# Designing a minibinder against an ANTAR domain-containing protein

The target is an ANTAR domain-containing protein from an unclassified Streptomyces.

Target sequence: MHLESQSHSPAALEALTLLRGALRNGYAPASDTQLDAAIIHLRDMLGDDKAARCALLWAMTHAAELSVGVAAQAYDLSPDAVLDQVTIGLQRVDSMH

Starting binder: SSPSVEQLEEILEELVAEAKKKKYSKKQKKIIDNLISVSKLSIRNIKKLEEIDEEEGEDEEIEEEIEYAKSILKIFLVLLERPIKLPIKN

Folding the sequences together gives this model.
Amino acid sequence: MHLESQSHSPAALEALTLLRGALRNGYAPASDTQLDAAIIHLRDMLGDDKAARCALLWAMTHAAELSVGVAAQAYDLSPDAVLDQVTIGLQRVDSMH
Amino acid sequence: SSPSVEQLEEILEELVAEAKKKKYSKKQKKIIDNLISVSKLSIRNIKKLEEIDEEEGEDEEIEEEIEYAKSILKIFLVLLERPIKLPIKN
């Protein structure tokens, strides 16, 4: 179970800010310390471990959606062609065990 | 039967090493770096979920969250794999 497709809380917005830096400003490398701090901050803002986990998973789902679109533009492919490549690649990864 | 986070992390490390061997356009480089960053975030999140799962005795909800997070990580790795391992026109 995950949050709806839109962010509705300050902690979800904080998670999206971290991911946005990684995806939209071209590059926002986070050290391991910065990633740990962001996760801890999210837990502190929400006051509920389950809500923090859901907000982060929701943000990651959005990052994946954005990444498909960005990859399509960068690789000169249609979004459907990218999704076809993802489907094939997932089968390959799952078969590696 | 799904890959462990450690197996997925090995895939990322291989891709990072391969990426160092090639030159990319500025746009491609930024996308590759972004995908590496979100992959590392995903790995960290999965490891945190696994710590919780061990402490709480294999909670079914947390195990579902782990598998979902792994699916997202796999998407990042597949998107990253194409520009690094496949020929790209200059």

All structures and effects on binding described here are computed predictions, untested by experiment.

## V38I and L41R

Problem: What happens when the binder's second helix takes V38I and L41R?

Solution: The design badly underperforms the start in silico. Binder Val38 originally rests against target Leu23, and binder Leu41 against target Leu18, Leu19 and Leu35. The mutant cannot be placed reliably, plausibly because arginine brings charge into this leucine patch.

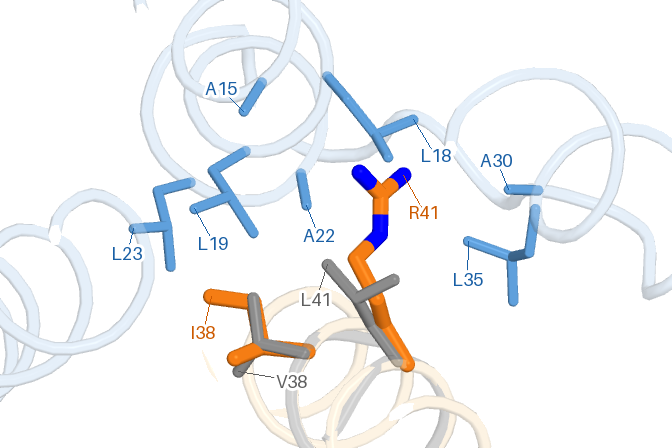
L41R and V38I are overlaid on the earlier pose, with old side chains gray, new ones orange and target residues, including Leu18, Leu19, Leu23 and Leu35, blue. Only one of the repeated predictions is pictured each time, with dashes for its possible hydrogen bonds; the text counts only contacts that most of the models share.

## Q28R and D33E

Problem: How do a new positive charge, Q28R, and a longer acid, D33E, fare in helix 2?

Solution: They underperform the start in silico. Binder position 28 merely trades a glancing contact with target Ala74 for one with Tyr75. Binder Glu33 loses the packing that aspartate had against target Tyr27, and the salt bridge from binder Arg44 to target Asp32 disappears.

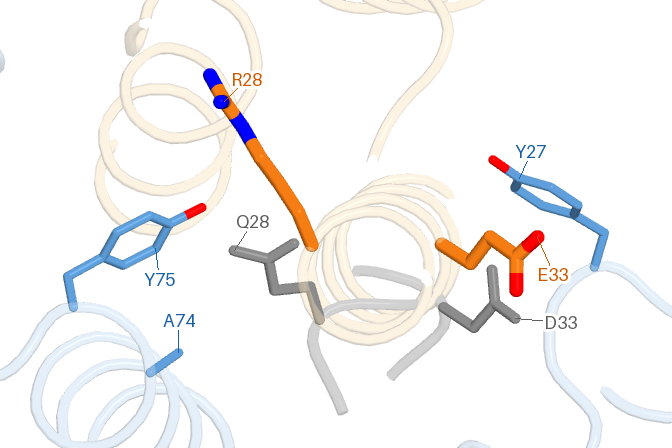
D33E and Q28R appear with target Tyr27, Ala74 and Tyr75.

## I75Q and F76Y

Problem: What does added polarity in helix 3, through I75Q and F76Y, do?

Solution: In silico, this pair underperforms the start by a wide margin. Binder Ile75 originally meets target Val86 and Leu90, while binder Phe76 covers target Ala63 and Ala64. No dependable pose remains, perhaps because these nonpolar surfaces poorly repay a polar group for shedding water.

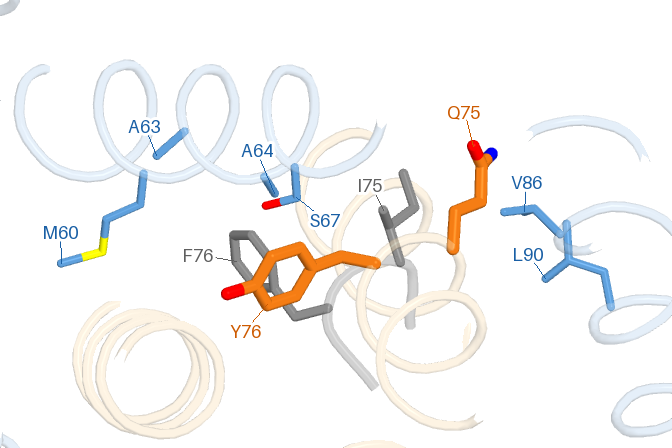
F76Y and I75Q are shown with target Ala63, Ala64, Val86 and Leu90.

## G57E and R82L

Problem: Suppose a binder loop takes G57E and helix 3 takes R82L. What follows?

Solution: The design outperforms the start in silico and becomes the current lead. Binder position 57 has no lasting target contact before or after. Binder Leu82 keeps arginine's contact with target Tyr75 and exchanges target Leu77 for Gln85. A compact hydrophobe may suit the tyrosine ring, although either mutation could be responsible.

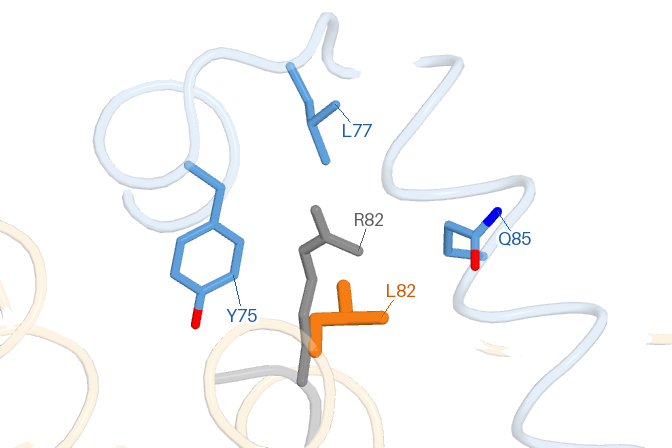
R82L is drawn beside target Tyr75, Leu77 and Gln85.

## P3K, Q7Y and L79F

Problem: How does the lead respond to P3K near the N-terminus, Q7Y in helix 1 and L79F in helix 3?

Solution: The result underperforms heavily in silico. In the lead, binder Pro3 lies against target Val93, Asp94 and His97, with binder Gln7 grazing that histidine. Binder Leu79 fits among target Ser67, Val68 and Val86. Phenylalanine may crowd that site, but any of these mutations could explain why placement becomes uncertain.

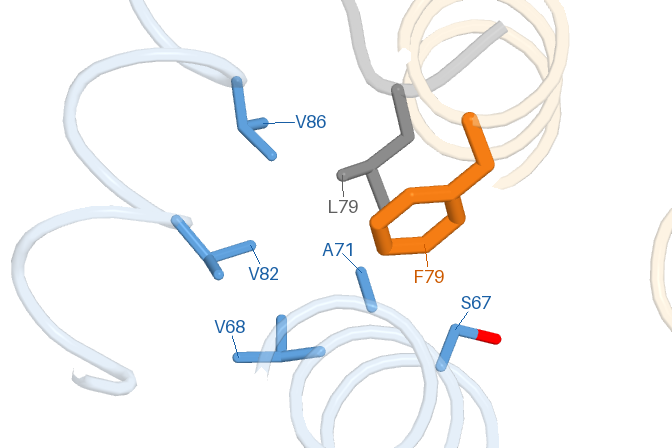
L79F appears with target Ser67, Val68 and Val86.

## L41K and Y68F

Problem: What comes of adding charge to helix 2 with L41K while removing a helix 3 hydroxyl with Y68F?

Solution: This design greatly underperforms the current lead in silico. Binder Leu41 has been touching target Leu18, Leu19 and Ala30, while binder Tyr68 meets target Met1 and Leu57 and hydrogen-bonds to Thr61. The mutant finds no convincing pose, possibly because lysine faces nonpolar neighbors in this arrangement.

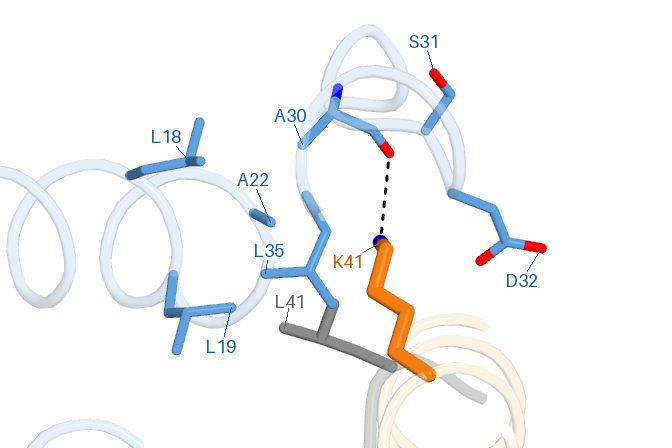
L41K is shown near target Leu18, Leu19, Ala30 and Leu35.

## I66V, Y68F and P83F

Problem: Where do I66V, Y68F and P83F, all in helix 3, leave the binder?

Solution: It outperforms the current lead in silico, and all three mutations carry forward. Binder Phe83 spreads over target Val70, Ala71, Ala74 and Tyr75, where proline reached only the tyrosine. Binder Phe68 keeps target Leu57 but gives up Met1 and the Thr61 hydrogen bond, and binder position 66 stays off the interface.

The pose shifts, bringing binder Ile62, Ala69 and Ile75 against target Arg53, Met60 and Val86, respectively. The new ring's broader packing is a likely contributor. Since Y68F is accepted here, lysine looks the likelier cause of the previous setback.

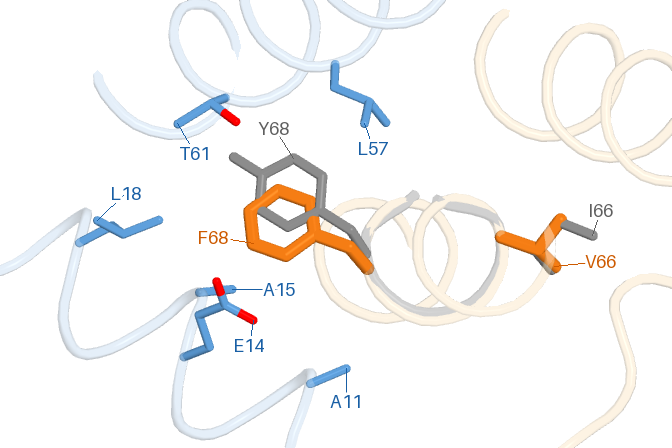
Y68F and I66V appear with target Leu18, Leu57 and Thr61, the old binder overlaid on the new pose.

## L8E and S42D

Problem: What is the effect of two acids, L8E in helix 1 and S42D in helix 2?

Solution: Together they underperform sharply in silico. Binder Leu8 and Ser42 only brush target Val93 and Met60, respectively, so lost contacts hardly explain the absence of a reliable pose. Burying charge, perhaps within the binder itself, may be the cost.

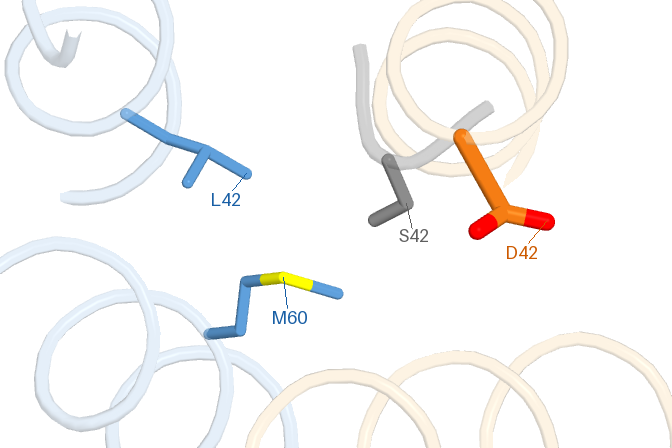
S42D is overlaid on the earlier pose beside target Leu42 and Met60.

## L49F and F76Y

Problem: Do L49F in helix 2 and F76Y in helix 3 change the prediction?

Solution: The design roughly matches the current lead in silico and is not kept. Binder Phe49 retains target Arg53 and adds Leu57. Binder Tyr76 still covers target Ala63 and Ala64 and gains a hydrogen bond to the Met60 backbone. Extra contacts thus need not help, and tyrosine's tolerance here points to I75Q as the earlier liability.

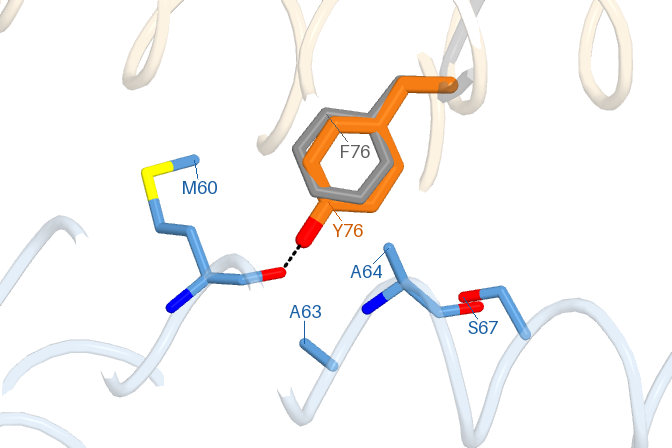
F76Y appears with target Met60, Ala63 and Ala64, the old binder overlaid on the new pose.

## L35R and F83L

Problem: What if helix 2 receives L35R and helix 3 receives F83L?

Solution: The mutant underperforms severely in silico. In the lead, binder Leu35 just grazes target Ser67, whereas binder Phe83 covers target Val70, Ala71, Ala74 and Tyr75. No trustworthy pose survives, which could reflect the missing ring, a poorly accommodated arginine or both.

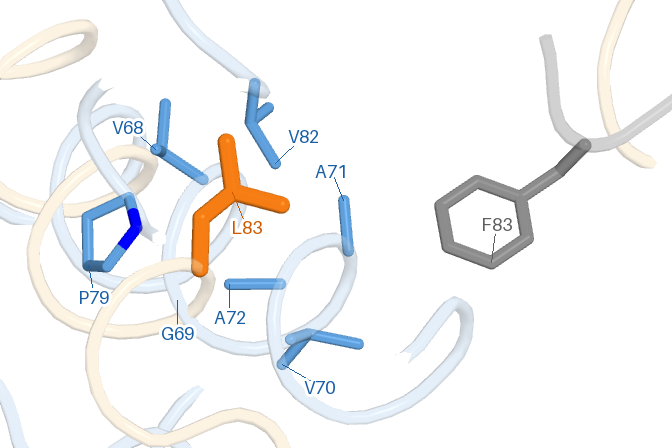
F83L is overlaid on the earlier pose near target Val68, Val70 and Ala71.

## E65D and L79D

Problem: How does helix 3 do with aspartates introduced by E65D and L79D?

Solution: In silico, the design falls far behind, underperforming the current lead. The shorter binder Asp65 loses glutamate's salt bridge to target Arg53 and lies against target Leu3 and Leu57. Binder Asp79 hydrogen-bonds to target Ser67 but abandons Val68 and Val86, and the pose moves. That bond seems poor compensation for the lost charge pairing and hydrophobic packing.

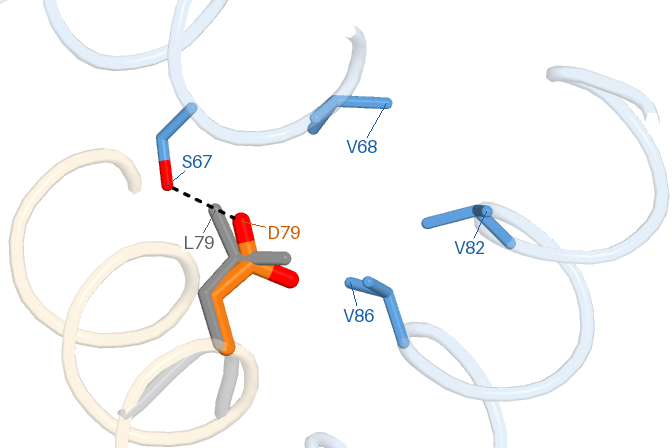
L79D appears with target Ser67, Val68 and Val86, the old binder overlaid on the new pose.

## V38I and L82F

Problem: What do larger hydrophobes, V38I in helix 2 and L82F in helix 3, bring?

Solution: They finish about level in silico, so the lead stays. Binder Ile38 reaches target Leu19 and Met60, where valine had no consistent partner. Binder Phe82 keeps its backbone hydrogen bond to target Tyr75 but moves its packing to target Gln85 and Val86. Binder Ala69 loses target Met60, so gains and losses may cancel.

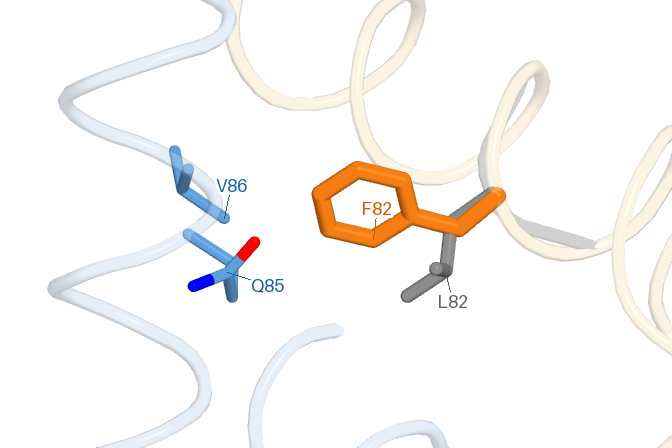
L82F appears with target Gln85 and Val86, the old binder overlaid on the new pose.

## N34H, I62Q and P87G

Problem: Consider N34H in helix 2, I62Q in helix 3 and P87G in the tail. How do they compare with the lead?

Solution: They underperform it by a large margin in silico. Binder His34 gains a hydrogen bond to target Ser67, and binder Gln62 retains target Arg53. However, binder Gly87 loses proline's light touch on target Tyr75, binder Leu86 loses its backbone bond to that tyrosine, and binder Phe83 leaves target Val70. Glycine may loosen the tail.

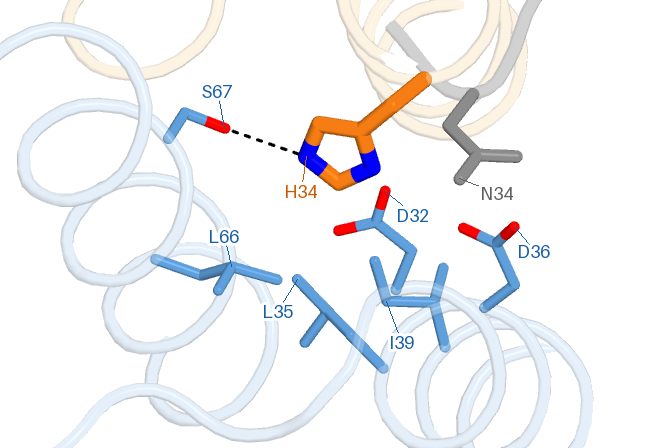
N34H is shown with target Asp36, Ile39 and Ser67.

## L35I and L82Y

Problem: What results from L35I in helix 2 together with L82Y in helix 3?

Solution: This pair underperforms in silico. Binder position 35 still only skims target Ser67. Binder Tyr82 keeps its backbone bond to target Tyr75 but now leans on target Gln85, hydrogen-bonding to its backbone. Binder Ile62 and Ala69 lose target Arg53 and Met60, which may outweigh the new bond.

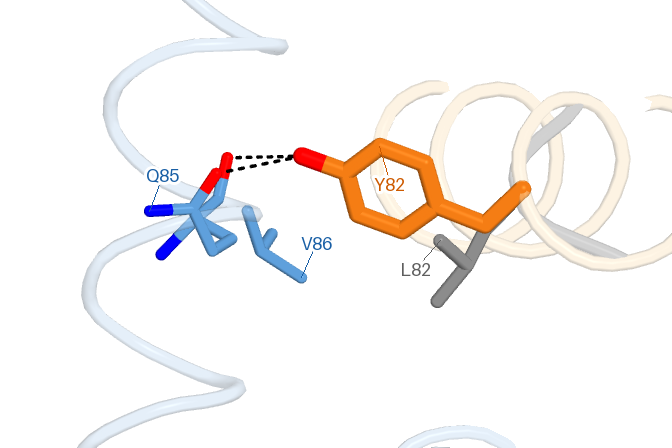
L82Y appears with target Gln85 and Val86, the old binder overlaid on the new pose.

## Y24H and L41K

Problem: How does L41K in helix 2 fare on this lead, paired with the loop mutation Y24H?

Solution: The design outperforms the current lead in silico and replaces it. Binder position 24 makes no persistent target contact either way. Binder Lys41 keeps leucine's packing against target Ile39, adds target Leu42 and hydrogen-bonds to the Ile39 backbone. Binder Arg44 gains a salt bridge to target Asp44, and binder Asn45 bonds to the backbone of target Arg43.

Binder position 41 no longer faces target Leu18 and Leu19, as it did when charge was tried before. Its new surroundings appear to suit both lysine's hydrocarbon stem and its amino tip.

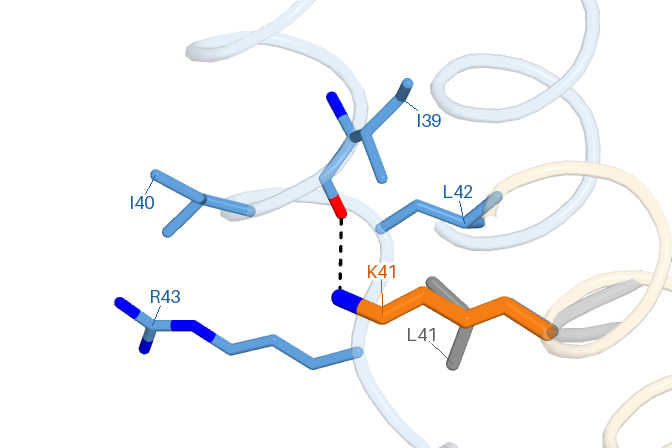
L41K is drawn with target Ile39, Ile40, Leu42 and Arg43.

## S42Y and S71D

Problem: What happens when two serines change, through S42Y in helix 2 and S71D in helix 3?

Solution: The design strongly underperforms the new lead in silico. Binder Tyr42 goes beyond serine's faint contacts to lie against target Leu57 and Met60, bonding to the Leu57 backbone. Binder Asp71 loses serine's packing and hydrogen bond with target Ala12. The pose shifts, separating binder Lys30 and Asn34 from target Asp36, so small side chains may fit these sites better.

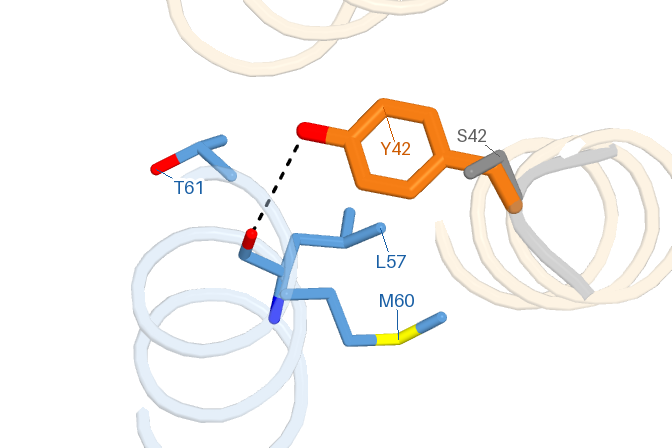
S42Y appears with target Leu57, Met60 and Thr61, the old binder overlaid on the new pose.

## K41L and L86Q

Problem: What does the helix 2 reversion K41L do alongside L86Q in the tail?

Solution: The combination underperforms in silico. Binder Leu41 touches target Leu35 and Ile39 but cannot make lysine's hydrogen bond, and binder Lys30 loses its salt bridge to target Asp36. Binder Gln86 preserves the contacts with target Tyr75, which suggests, without proving, that losing lysine matters more.

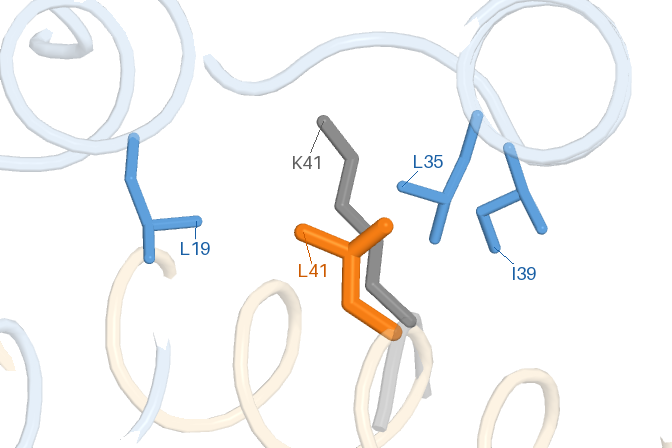
K41L appears with target Leu19, Leu35 and Ile39, the old binder overlaid on the new pose.

## S1P, F68Q and L82K

Problem: How do S1P at the N-terminus and F68Q and L82K in helix 3 turn out?

Solution: In silico they underperform drastically. Binder Ser1 has only fleeting contacts in the lead, but binder Phe68 nestles among target Glu14, Ala15, Leu18 and Leu57, and binder Leu82 rests on target Tyr75. Making both hydrophobic positions polar plausibly explains why no credible pose emerges.

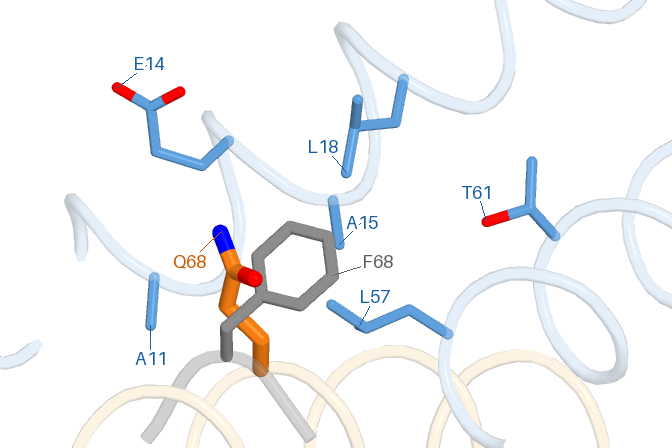
F68Q is shown with target Glu14, Ala15, Leu18 and Leu57.

## Q28D and N34Y

Problem: What do an acid, Q28D, and an aromatic ring, N34Y, do in helix 2?

Solution: This design greatly underperforms the current lead in silico. Binder Asp28 loses glutamine's slight contact with target Tyr75. Binder Asn34 hydrogen-bonds to target Asp36 and touches Ile39, whereas its tyrosine replacement only grazes target Ala63 and Ser67. Binder Lys30, Val38 and Lys41 also lose contacts with target Asp36 or Ile39, suggesting that this stretch works as a unit.

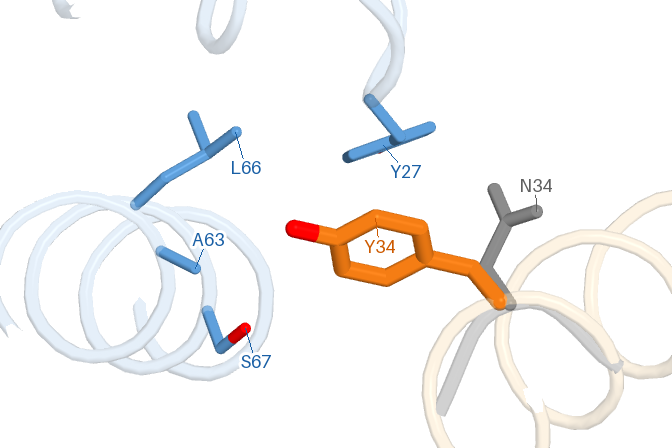
N34Y appears with target Tyr27, Ala63 and Ser67, the old binder overlaid on the new pose.

## What the predictions favor

The best design carries Y24H, L41K, G57E, I66V, Y68F, R82L and P83F. It far outperforms the start in silico, and its interface is predicted with confidence.

Final binder: SSPSVEQLEEILEELVAEAKKKKHSKKQKKIIDNLISVSKKSIRNIKKLEEIDEEEEEDEEIEEEVEFAKSILKIFLVLLELFIKLPIKN

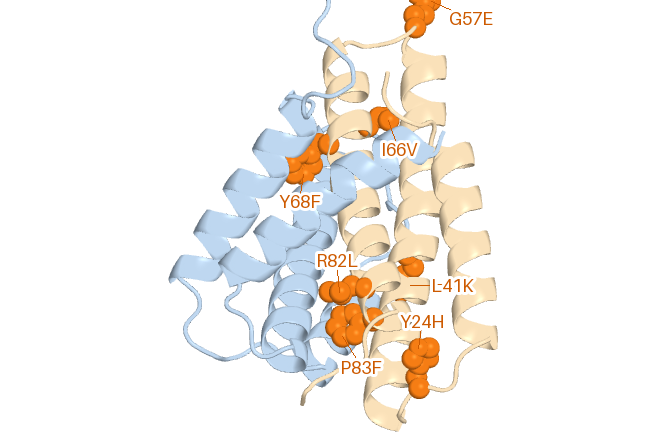
The final complex shows the target in pale blue and the binder in pale orange, with side chains that differ from the start as orange spheres.

The predictions favor a hydrophobic face along binder helix 3. Binder Phe68 meets target Leu18 and Leu57, binder Ile75 and Leu79 share target Val86, and binder Phe76 covers target Ala63 and Ala64, where tyrosine also appears acceptable. Binder Leu82 and Phe83 engage target Tyr75, with the ring extending across target Val70, Ala71 and Ala74.

Around this face, they favor matched polar groups: binder Glu65 opposite target Arg53, binder Lys30 and Asn34 at target Asp36, and binder Arg44 at target Asp44. Lysine appears to suit binder position 41 when it can reach the backbone of target Ile39.

Because mutations come in groups, individual preferences remain inferences. Taken together, the predictions argue against charged or amide side chains on the hydrophobic patches, bulk at binder position 34, bulk or acid at binder position 42, and new hydrogen bonds gained at the expense of established packing.